The target was a bacterial EthD family reductase.

Target sequence: MPKVVITAQVEDPVKWEKGFRTHGNLFKSQTVTKPINFATITGNHVAVCAEPDDLGTFMKVLDSPATAEAMASDGVKRETVKVFVLDKEFKV

Starting nanobody, numbered sequentially along the chain: EVQLVESGGGVVQPGGSLRLSCAASGFLVSRSTMYWYRQAAGIERELIAAIDSDGTSVYVDSVKGRFTISRDNSENTMYLQMNSLRAEDTGLYYCARQGLVRRGNVFSWSSIWGQGTLVTVSS

In silico complex, binder last:
Amino acid sequence: MPKVVITAQVEDPVKWEKGFRTHGNLFKSQTVTKPINFATITGNHVAVCAEPDDLGTFMKVLDSPATAEAMASDGVKRETVKVFVLDKEFKV
Amino acid sequence: EVQLVESGGGVVQPGGSLRLSCAASGFLVSRSTMYWYRQAAGIERELIAAIDSDGTSVYVDSVKGRFTISRDNSENTMYLQMNSLRAEDTGLYYCARQGLVRRGNVFSWSSIWGQGTLVTVSS
């Protein structure tokens, strides 16, 4: 199952993280049942790495009004969102 | 050619009502996730309501119970019914079609915006 990386700009990374940590049920509806790793960096950027159980459902719910409402509440600048589906592997 | 045209804005007293329209061309509202945003002076646009292709709608807390998003697929038009208007509802109201667009293994947010329609709530 591919990992997915999402990057975005946010209004306030502290506000974003507080809101992000409240969305457990939304993430389950996106079929994310494994831990989500994330970071906040300078310039009000965030990055999230998730491993959904079903990529199709993940993308559908991510593109839904429910996720839009959550992103708005967290101060995510929607036009900056990029979703990377990691499909390549280098074995070390 | 893809276009969104808002109408129905105007001046209204507090407690009044307005109905905004968003006429679409070049795509089907019935197959899209559609959004209403508003922008007060000096502030970035804020999401206020959305309706998906299945007809499911969501609202931000500040408008819940007062605003209703709907659509008429035969007219390819989305609406926003605004009731119990308050001074803080004053602003420029935009409709949008938004969603993730695939380019290989990267999905990027895509937005099509209308020009906006002005709502002024004042005594």

All structures and binding effects described here were computed, not measured.

## Design 1: position 107

The first swap was phenylalanine 107 to tyrosine, in the binder's CDR3. Phe107 lay against target Met59, Val83 and Val85, with a backbone hydrogen bond to Val83. The predicted effect was neutral, and the start remained the running best. Tyr107 kept those contacts, suggesting room for a hydroxyl, and binder Tyr37 gained a hydrogen bond to target Arg78.

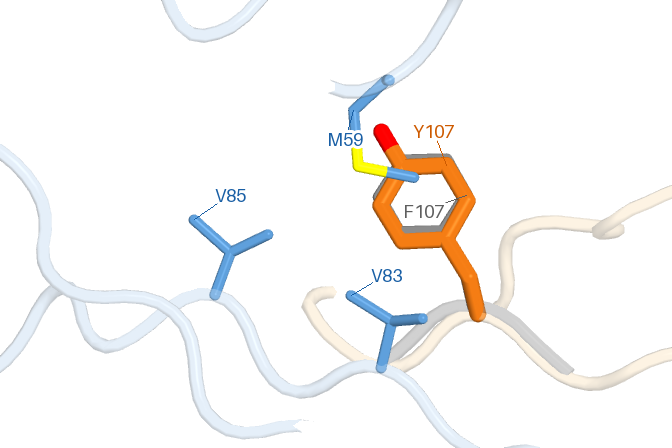
Phenylalanine 107 (gray) to tyrosine (orange), with target Met59, Val83 and Val85 (blue). Only one of the repeated predictions is pictured each time, with dashes for its possible hydrogen bonds; a bond that most other predictions lack is treated as absent in the text.

## Design 2: position 108

Serine 108 to asparagine replaced a CDR3 residue that hydrogen-bonded to target Lys82. The design scored level with the running best and was set aside. Asn108 only grazed target Val81 and Lys82, while binder Tyr37 bonded to target Arg78. The serine's hydrogen bond seemed dispensable.

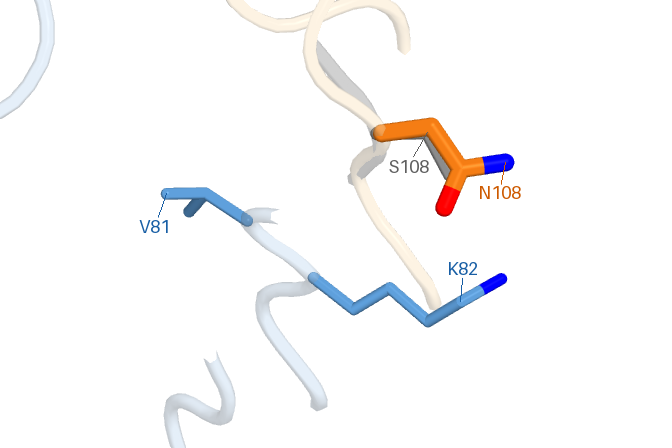
Serine 108 to asparagine, beside target Val81 and Lys82.

## Design 3: position 58

In CDR2, valine 58 to arginine changed a side chain resting on target Pro65. The predicted effect was negative. No reliable pose emerged, possibly because a long, charged side chain fitted poorly against the nonpolar proline ring.

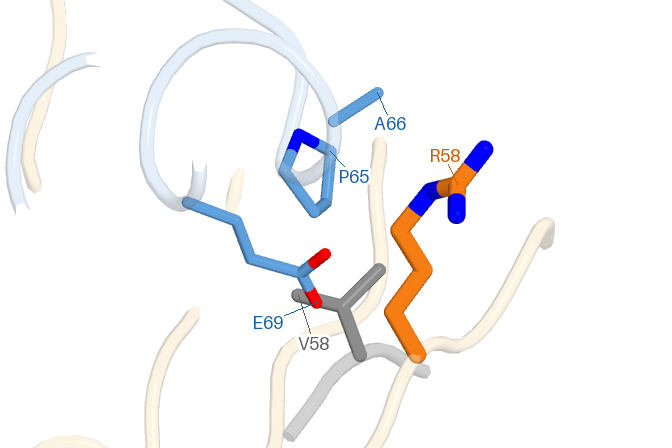
Valine 58 to arginine, with target Pro65, Ala66 and Glu69.

## Design 4: positions 35 and 107

This design paired tyrosine 35 to tryptophan, in CDR1, with phenylalanine 107 to leucine. Tyr35 had brushed target Asp63, Ser64, Ala68 and Arg78, while Phe107 had covered Met59, Val83 and Val85. Predicted binding was about unchanged, and neither swap was kept. Trp35 settled against target Pro65 and Ala68, Leu107 lost only the Val85 contact, and binder Tyr37 bonded to target Arg78. A gain at one site may have offset a loss at the other.

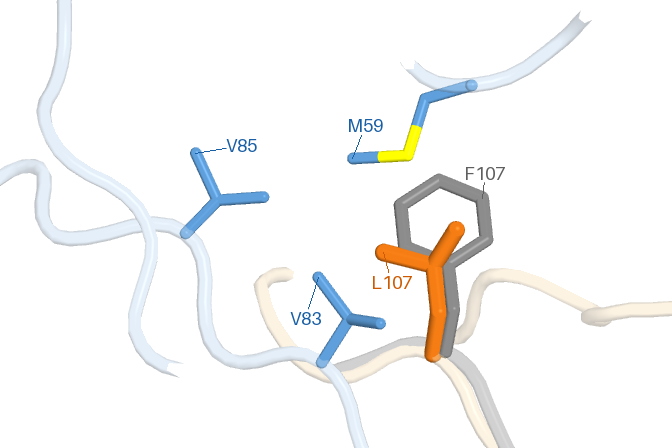
Phenylalanine 107 to leucine, with target Met59, Val83 and Val85.

## Design 5: position 50

Alanine 50 to leucine enlarged a CDR2 residue that touched target Pro65. It scored about the same as the running best and was not retained. Leu50 found no lasting contact, and binder Thr33 also left Pro65. The contacts did not explain why these losses were tolerated.

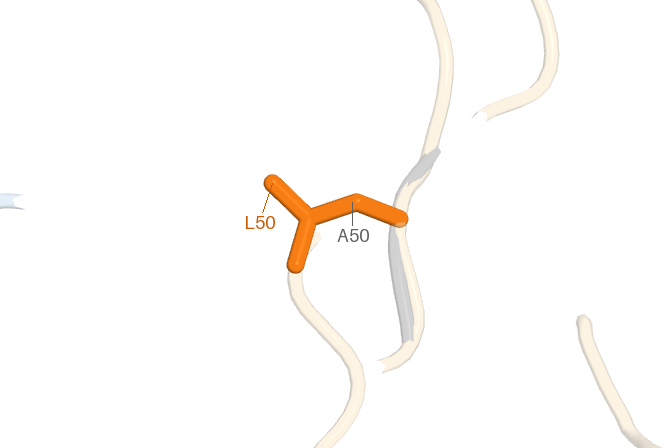
Alanine 50 to leucine, with the old binder overlaid on the new pose and no target residue near enough to draw.

## Design 6: position 35

Tyrosine 35 to asparagine removed the ring that skimmed target Asp63, Ser64, Ala68 and Arg78. The result was expected to be a weaker binder. It could not be placed confidently on the target, suggesting that the ring's bulk mattered more than its light contacts implied.

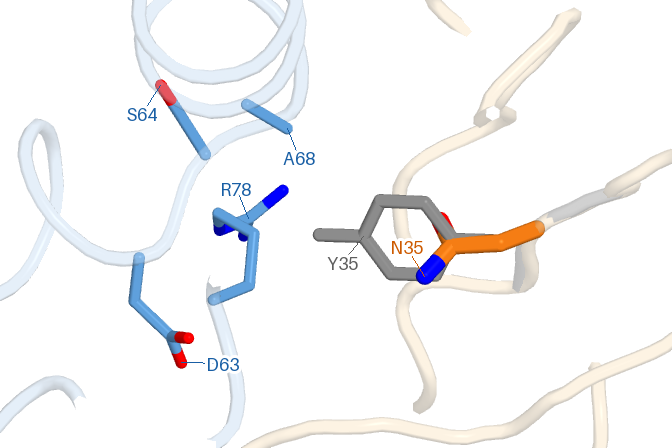
Tyrosine 35 to asparagine, overlaid on the earlier pose, with target Asp63, Ser64, Ala68 and Arg78.

## Design 7: position 100

The swap was leucine 100 to lysine, in CDR3. Leu100 nestled against target Leu62 and Val83, and its backbone hydrogen-bonded to Asp63. This design scored below the running best. Its pose was uncertain, but putting a charge among hydrophobic side chains was probably costly.

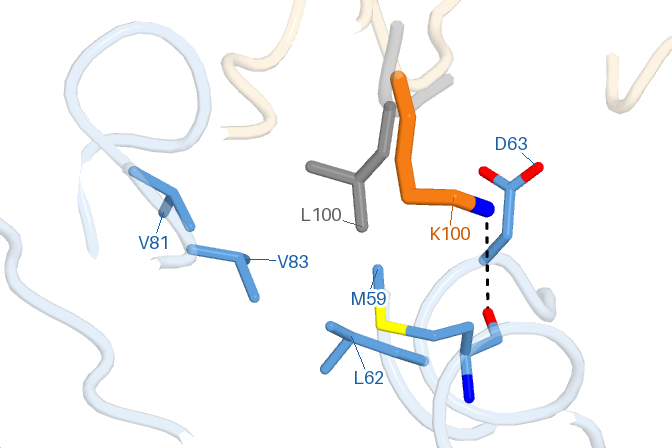
Leucine 100 to lysine, with target Met59, Leu62, Asp63, Val81 and Val83.

## Design 8: positions 54 and 107

Aspartate 54 to glutamate, in CDR2, came together with phenylalanine 107 to tyrosine. Asp54 had no persistent target contact, and Phe107 sat on target Met59, Val83 and Val85. The predicted effect was strongly positive, and this became the running best, carrying both swaps forward.

Glu54 likewise had no steady partner, and Tyr107 kept the old contacts. Elsewhere, binder Gln98 gained a hydrogen bond to target Arg78, and binder Trp109 traded packing on target Glu79 for Val81. Binder Leu100 and Ser108 let go of target Val83 and Lys82, respectively. Since Tyr107 alone had been neutral, the gain presumably required Glu54, alone or in combination, though the contacts did not show why.

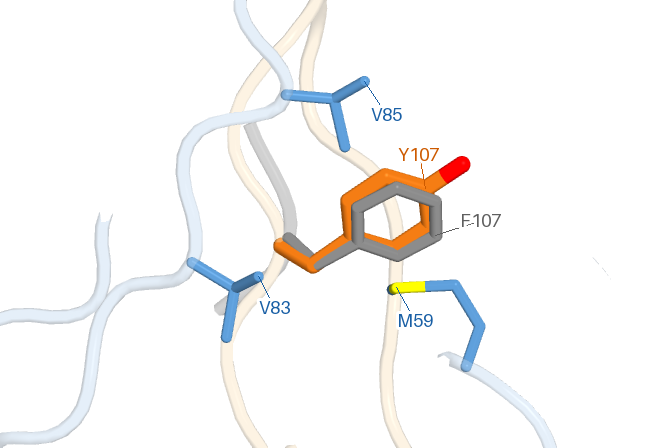
Phenylalanine 107 to tyrosine, against target Met59, Val83 and Val85.

## Design 9: positions 98 and 109

CDR3 received glutamine 98 to tryptophan and tryptophan 109 to glutamate. Gln98 had hydrogen-bonded to target Arg78, and Trp109 had lain against target Leu62, Arg78 and Val81. The pair scored far below the running best.

Trp98 met target Asp63 and Arg78, while Glu109 touched Arg78 and Glu79 and made a backbone bond with Val81. Binder Leu100 lost its hold on target Asp63. Replacing a ring with a charge in a partly hydrophobic site was a plausible cause, but neither swap was tested alone.

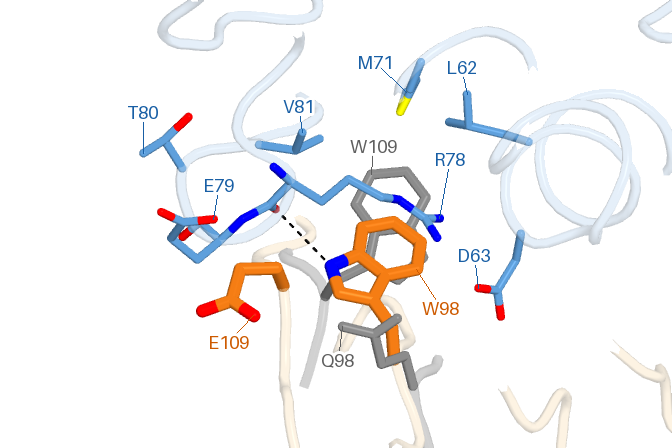
Tryptophan 109 to glutamate and glutamine 98 to tryptophan, with target residues including Leu62, Asp63, Arg78, Glu79 and Val81.

## Design 10: position 58

Valine 58 to tyrosine put a ring where the valine met target Pro65. Weaker binding was predicted. Tyr58 still touched Pro65, but neighbouring contacts shifted: binder Asp52 left that proline, and binder Tyr35 gained it while losing a hydrogen bond to target Arg78. Taken with the arginine result, this suggested that position 58 suited a compact side chain.

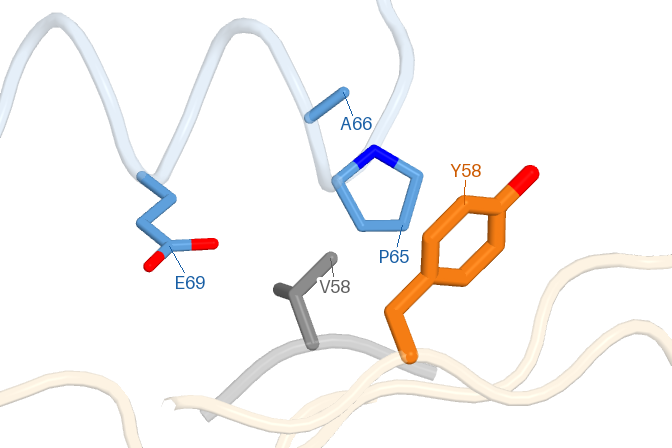
Valine 58 to tyrosine, near target Pro65, Ala66 and Glu69.

## Design 11: position 52

Aspartate 52 to lysine reversed the charge of a CDR2 residue lying against target Pro65. The predicted effect was strongly negative. With no dependable model of the complex, either the added length or the positive charge could have been responsible.

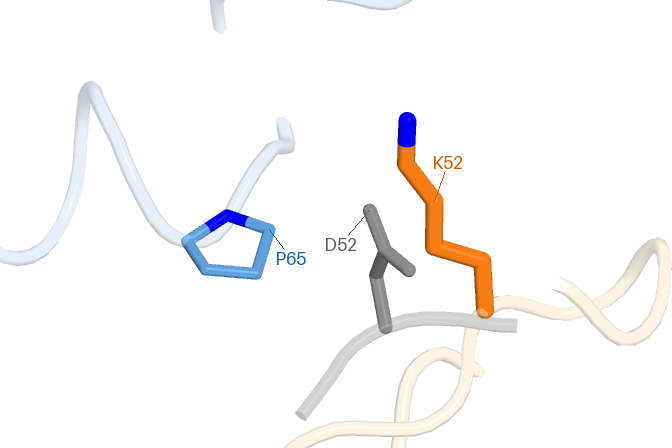
Aspartate 52 to lysine, beside target Pro65.

## Design 12: position 35

Next came tyrosine 35 to aspartate. In the running best, Tyr35 leaned on target Ala68 and hydrogen-bonded to Arg78. The design was expected to be a much weaker binder, and its pose was unresolved. Like asparagine, aspartate was probably too short to fill the ring's space, whatever its attraction to arginine.

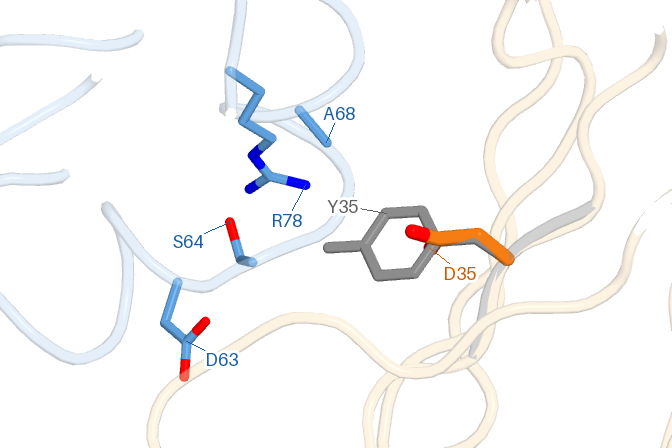
Tyrosine 35 to aspartate, overlaid on the earlier pose, with target Asp63, Ser64, Ala68 and Arg78.

## Design 13: position 52

Aspartate 52 to glutamate lengthened the side chain touching target Pro65 while preserving its charge. It scored far below the running best. Glu52 still reached Pro65, but among other shifts, binder Tyr35 lost its bond to target Arg78 and binder Trp109 came off target Val81. Because lysine and glutamate both fared badly, a short side chain appeared important here.

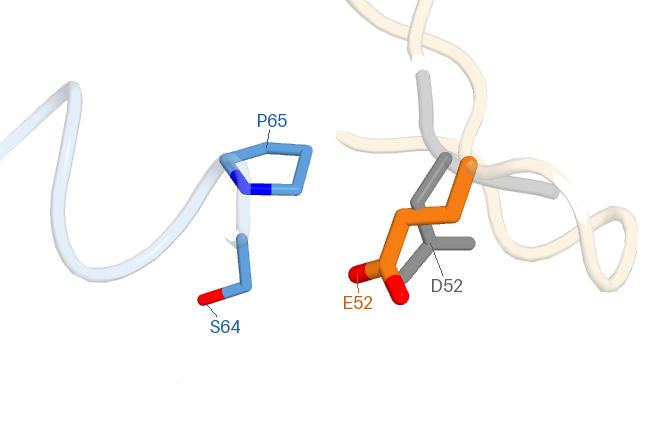
Aspartate 52 to glutamate, with target Ser64 and Pro65.

## Design 14: positions 33 and 100

Threonine 33 to arginine, in CDR1, was combined with leucine 100 to aspartate. Thr33 had touched target Pro65, and Leu100 had contacted target Leu62 and Asp63. Much weaker binding was predicted, with no trustworthy pose. Arg33 may have crowded the proline, or Asp100 may have been repelled by target Asp63, but the effects could not be separated.

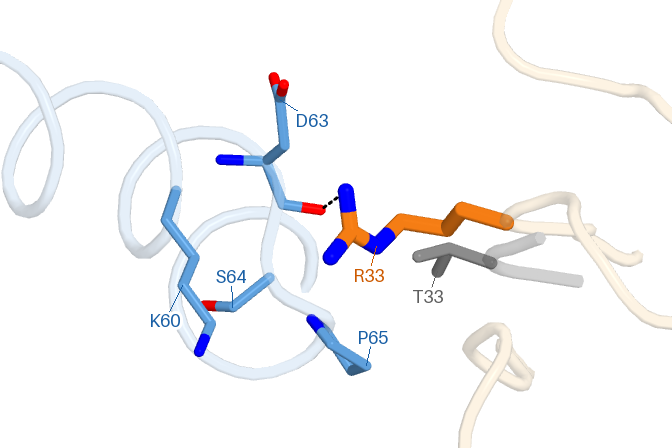
Threonine 33 to arginine, with target Lys60, Asp63, Ser64 and Pro65.

## Design 15: positions 50 and 59

CDR2 took alanine 50 to tryptophan and tyrosine 59 to lysine. Ala50 had rested on target Pro65, while Tyr59 had only just reached target Glu69. Together they had a large negative predicted effect, and no convincing arrangement was found. Tryptophan may have exceeded the room that had accommodated leucine, although the lysine could also have contributed.

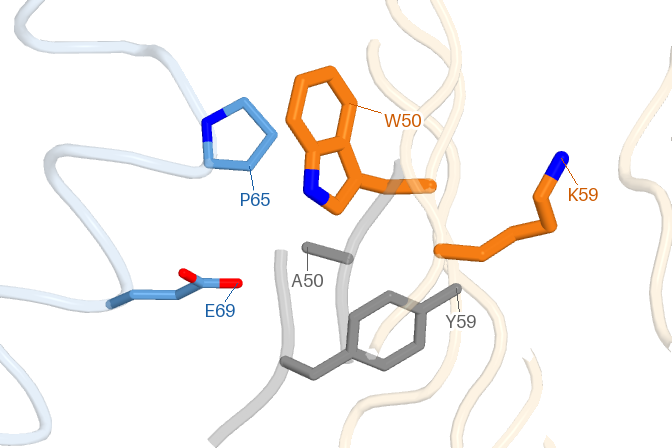
Alanine 50 to tryptophan and tyrosine 59 to lysine, with target Pro65 and Glu69.

## Design 16: position 108

Serine 108 to phenylalanine replaced a residue that by now only grazed target Val81. The design scored below the running best. Phe108 lay along target Lys82 and binder Leu47 reached target Glu69, but binder Trp109 lost its packing on Val81. The new ring may have unseated its more useful neighbour.

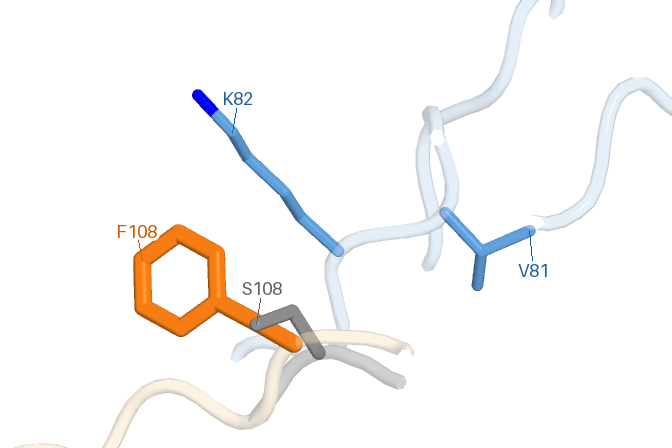
Serine 108 to phenylalanine, beside target Val81 and Lys82.

## Design 17: position 109

Tryptophan 109 to tyrosine altered the ring lying against target Leu62, Arg78 and Val81. This design was expected to be a stronger binder and became the running best. Tyr109 kept Arg78 and Val81, added target Met71, and hydrogen-bonded to the backbone of Leu62, while binder Gln98 lost its bond to Arg78. Tyrosine probably suited the site by preserving aromatic packing while offering a hydroxyl to the target's backbone.

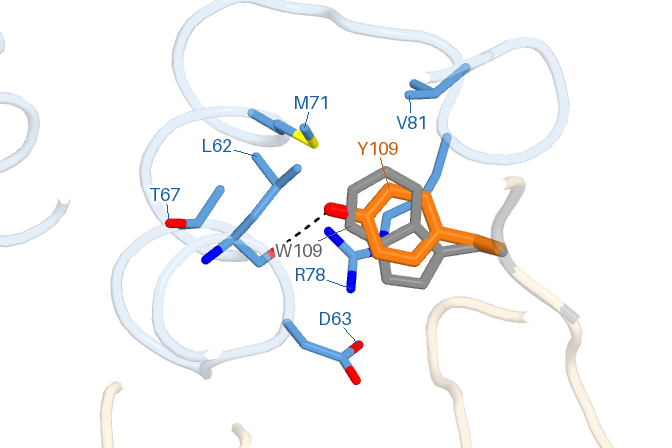
Tryptophan 109 to tyrosine, with target residues including Leu62, Met71, Arg78 and Val81.

## Design 18: position 56

Threonine 56 to glutamine changed a CDR2 residue in faint contact with target Pro65. The predicted effect was neutral, so the running best stood. Gln56 stayed just as marginal, consistent with a position at the rim of the interface.

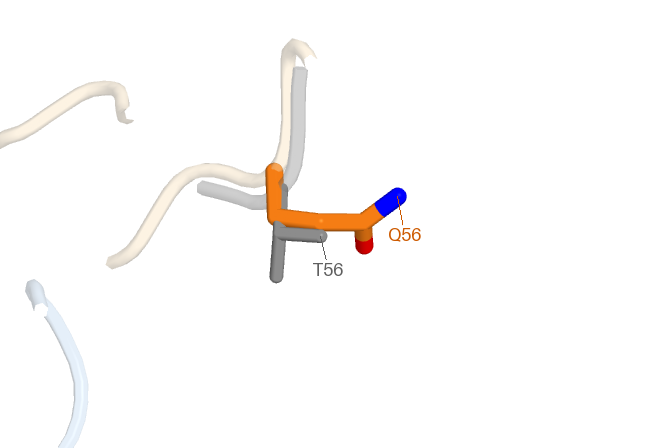
Threonine 56 to glutamine, with no target residue near enough to draw.

## Design 19: position 99

Glycine 99 to arginine added a side chain where CDR3 lightly touched target Asp63. The design scored above the running best and replaced it. Arg99 still only brushed Asp63, and a salt bridge that binder Glu54 had by then formed with target Lys60 was lost. The contacts did not explain the gain, though longer-range attraction to Asp63 or a stiffer loop might have helped.

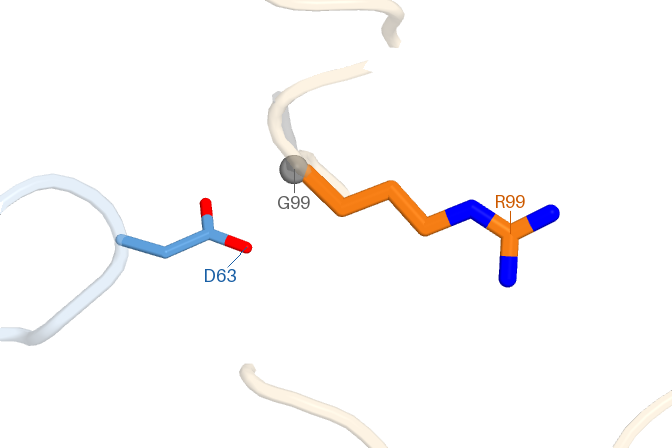
Glycine 99 to arginine, near target Asp63.

## The best design and what the predictions favored

Design 19 was the best overall and scored far above the start. It carried aspartate 54 to glutamate, glycine 99 to arginine, phenylalanine 107 to tyrosine and tryptophan 109 to tyrosine, and its interface was modelled with confidence.

Final sequence: EVQLVESGGGVVQPGGSLRLSCAASGFLVSRSTMYWYRQAAGIERELIAAIDSEGTSVYVDSVKGRFTISRDNSENTMYLQMNSLRAEDTGLYYCARQRLVRRGNVYSYSSIWGQGTLVTVSS

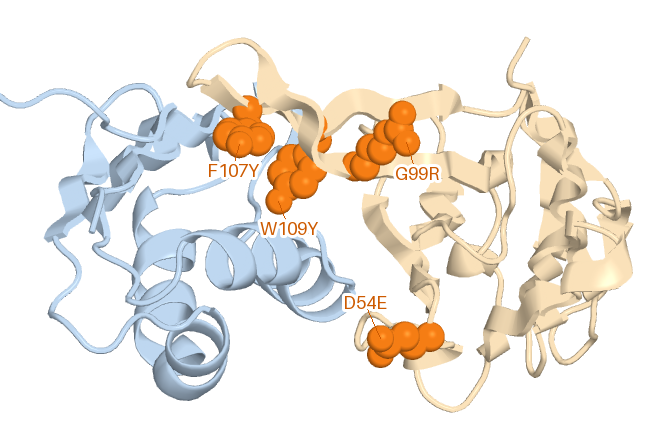
The final complex, with the target pale blue, the binder pale orange and the side chains that differ from the start as orange spheres.

The predictions favored a binder whose CDR3 ran along the target's strand, with backbone bonds from Asn105 and Tyr107 to target Val85 and Val83, and Val106 against target Phe84. They preferred leucine to a charged residue at position 100, beside target Leu62, and tyrosine at 109, for both packing and hydrogen bonding. Position 107 accepted phenylalanine or tyrosine. Arg99 was also favored, as was Glu54 alongside Tyr107, both for unclear reasons.

Around target Pro65, the predictions favored compact side chains, as in binder Thr33, Ala50, Asp52 and Val58, with the clearest evidence at 52 and 58. Position 35 called for an aromatic ring near target Ala68 and Arg78. The changes they disfavored were longer side chains at 52 or 58, short polar ones at 35, a bulky ring at 108, and charge at 100 or, less certainly, at 109.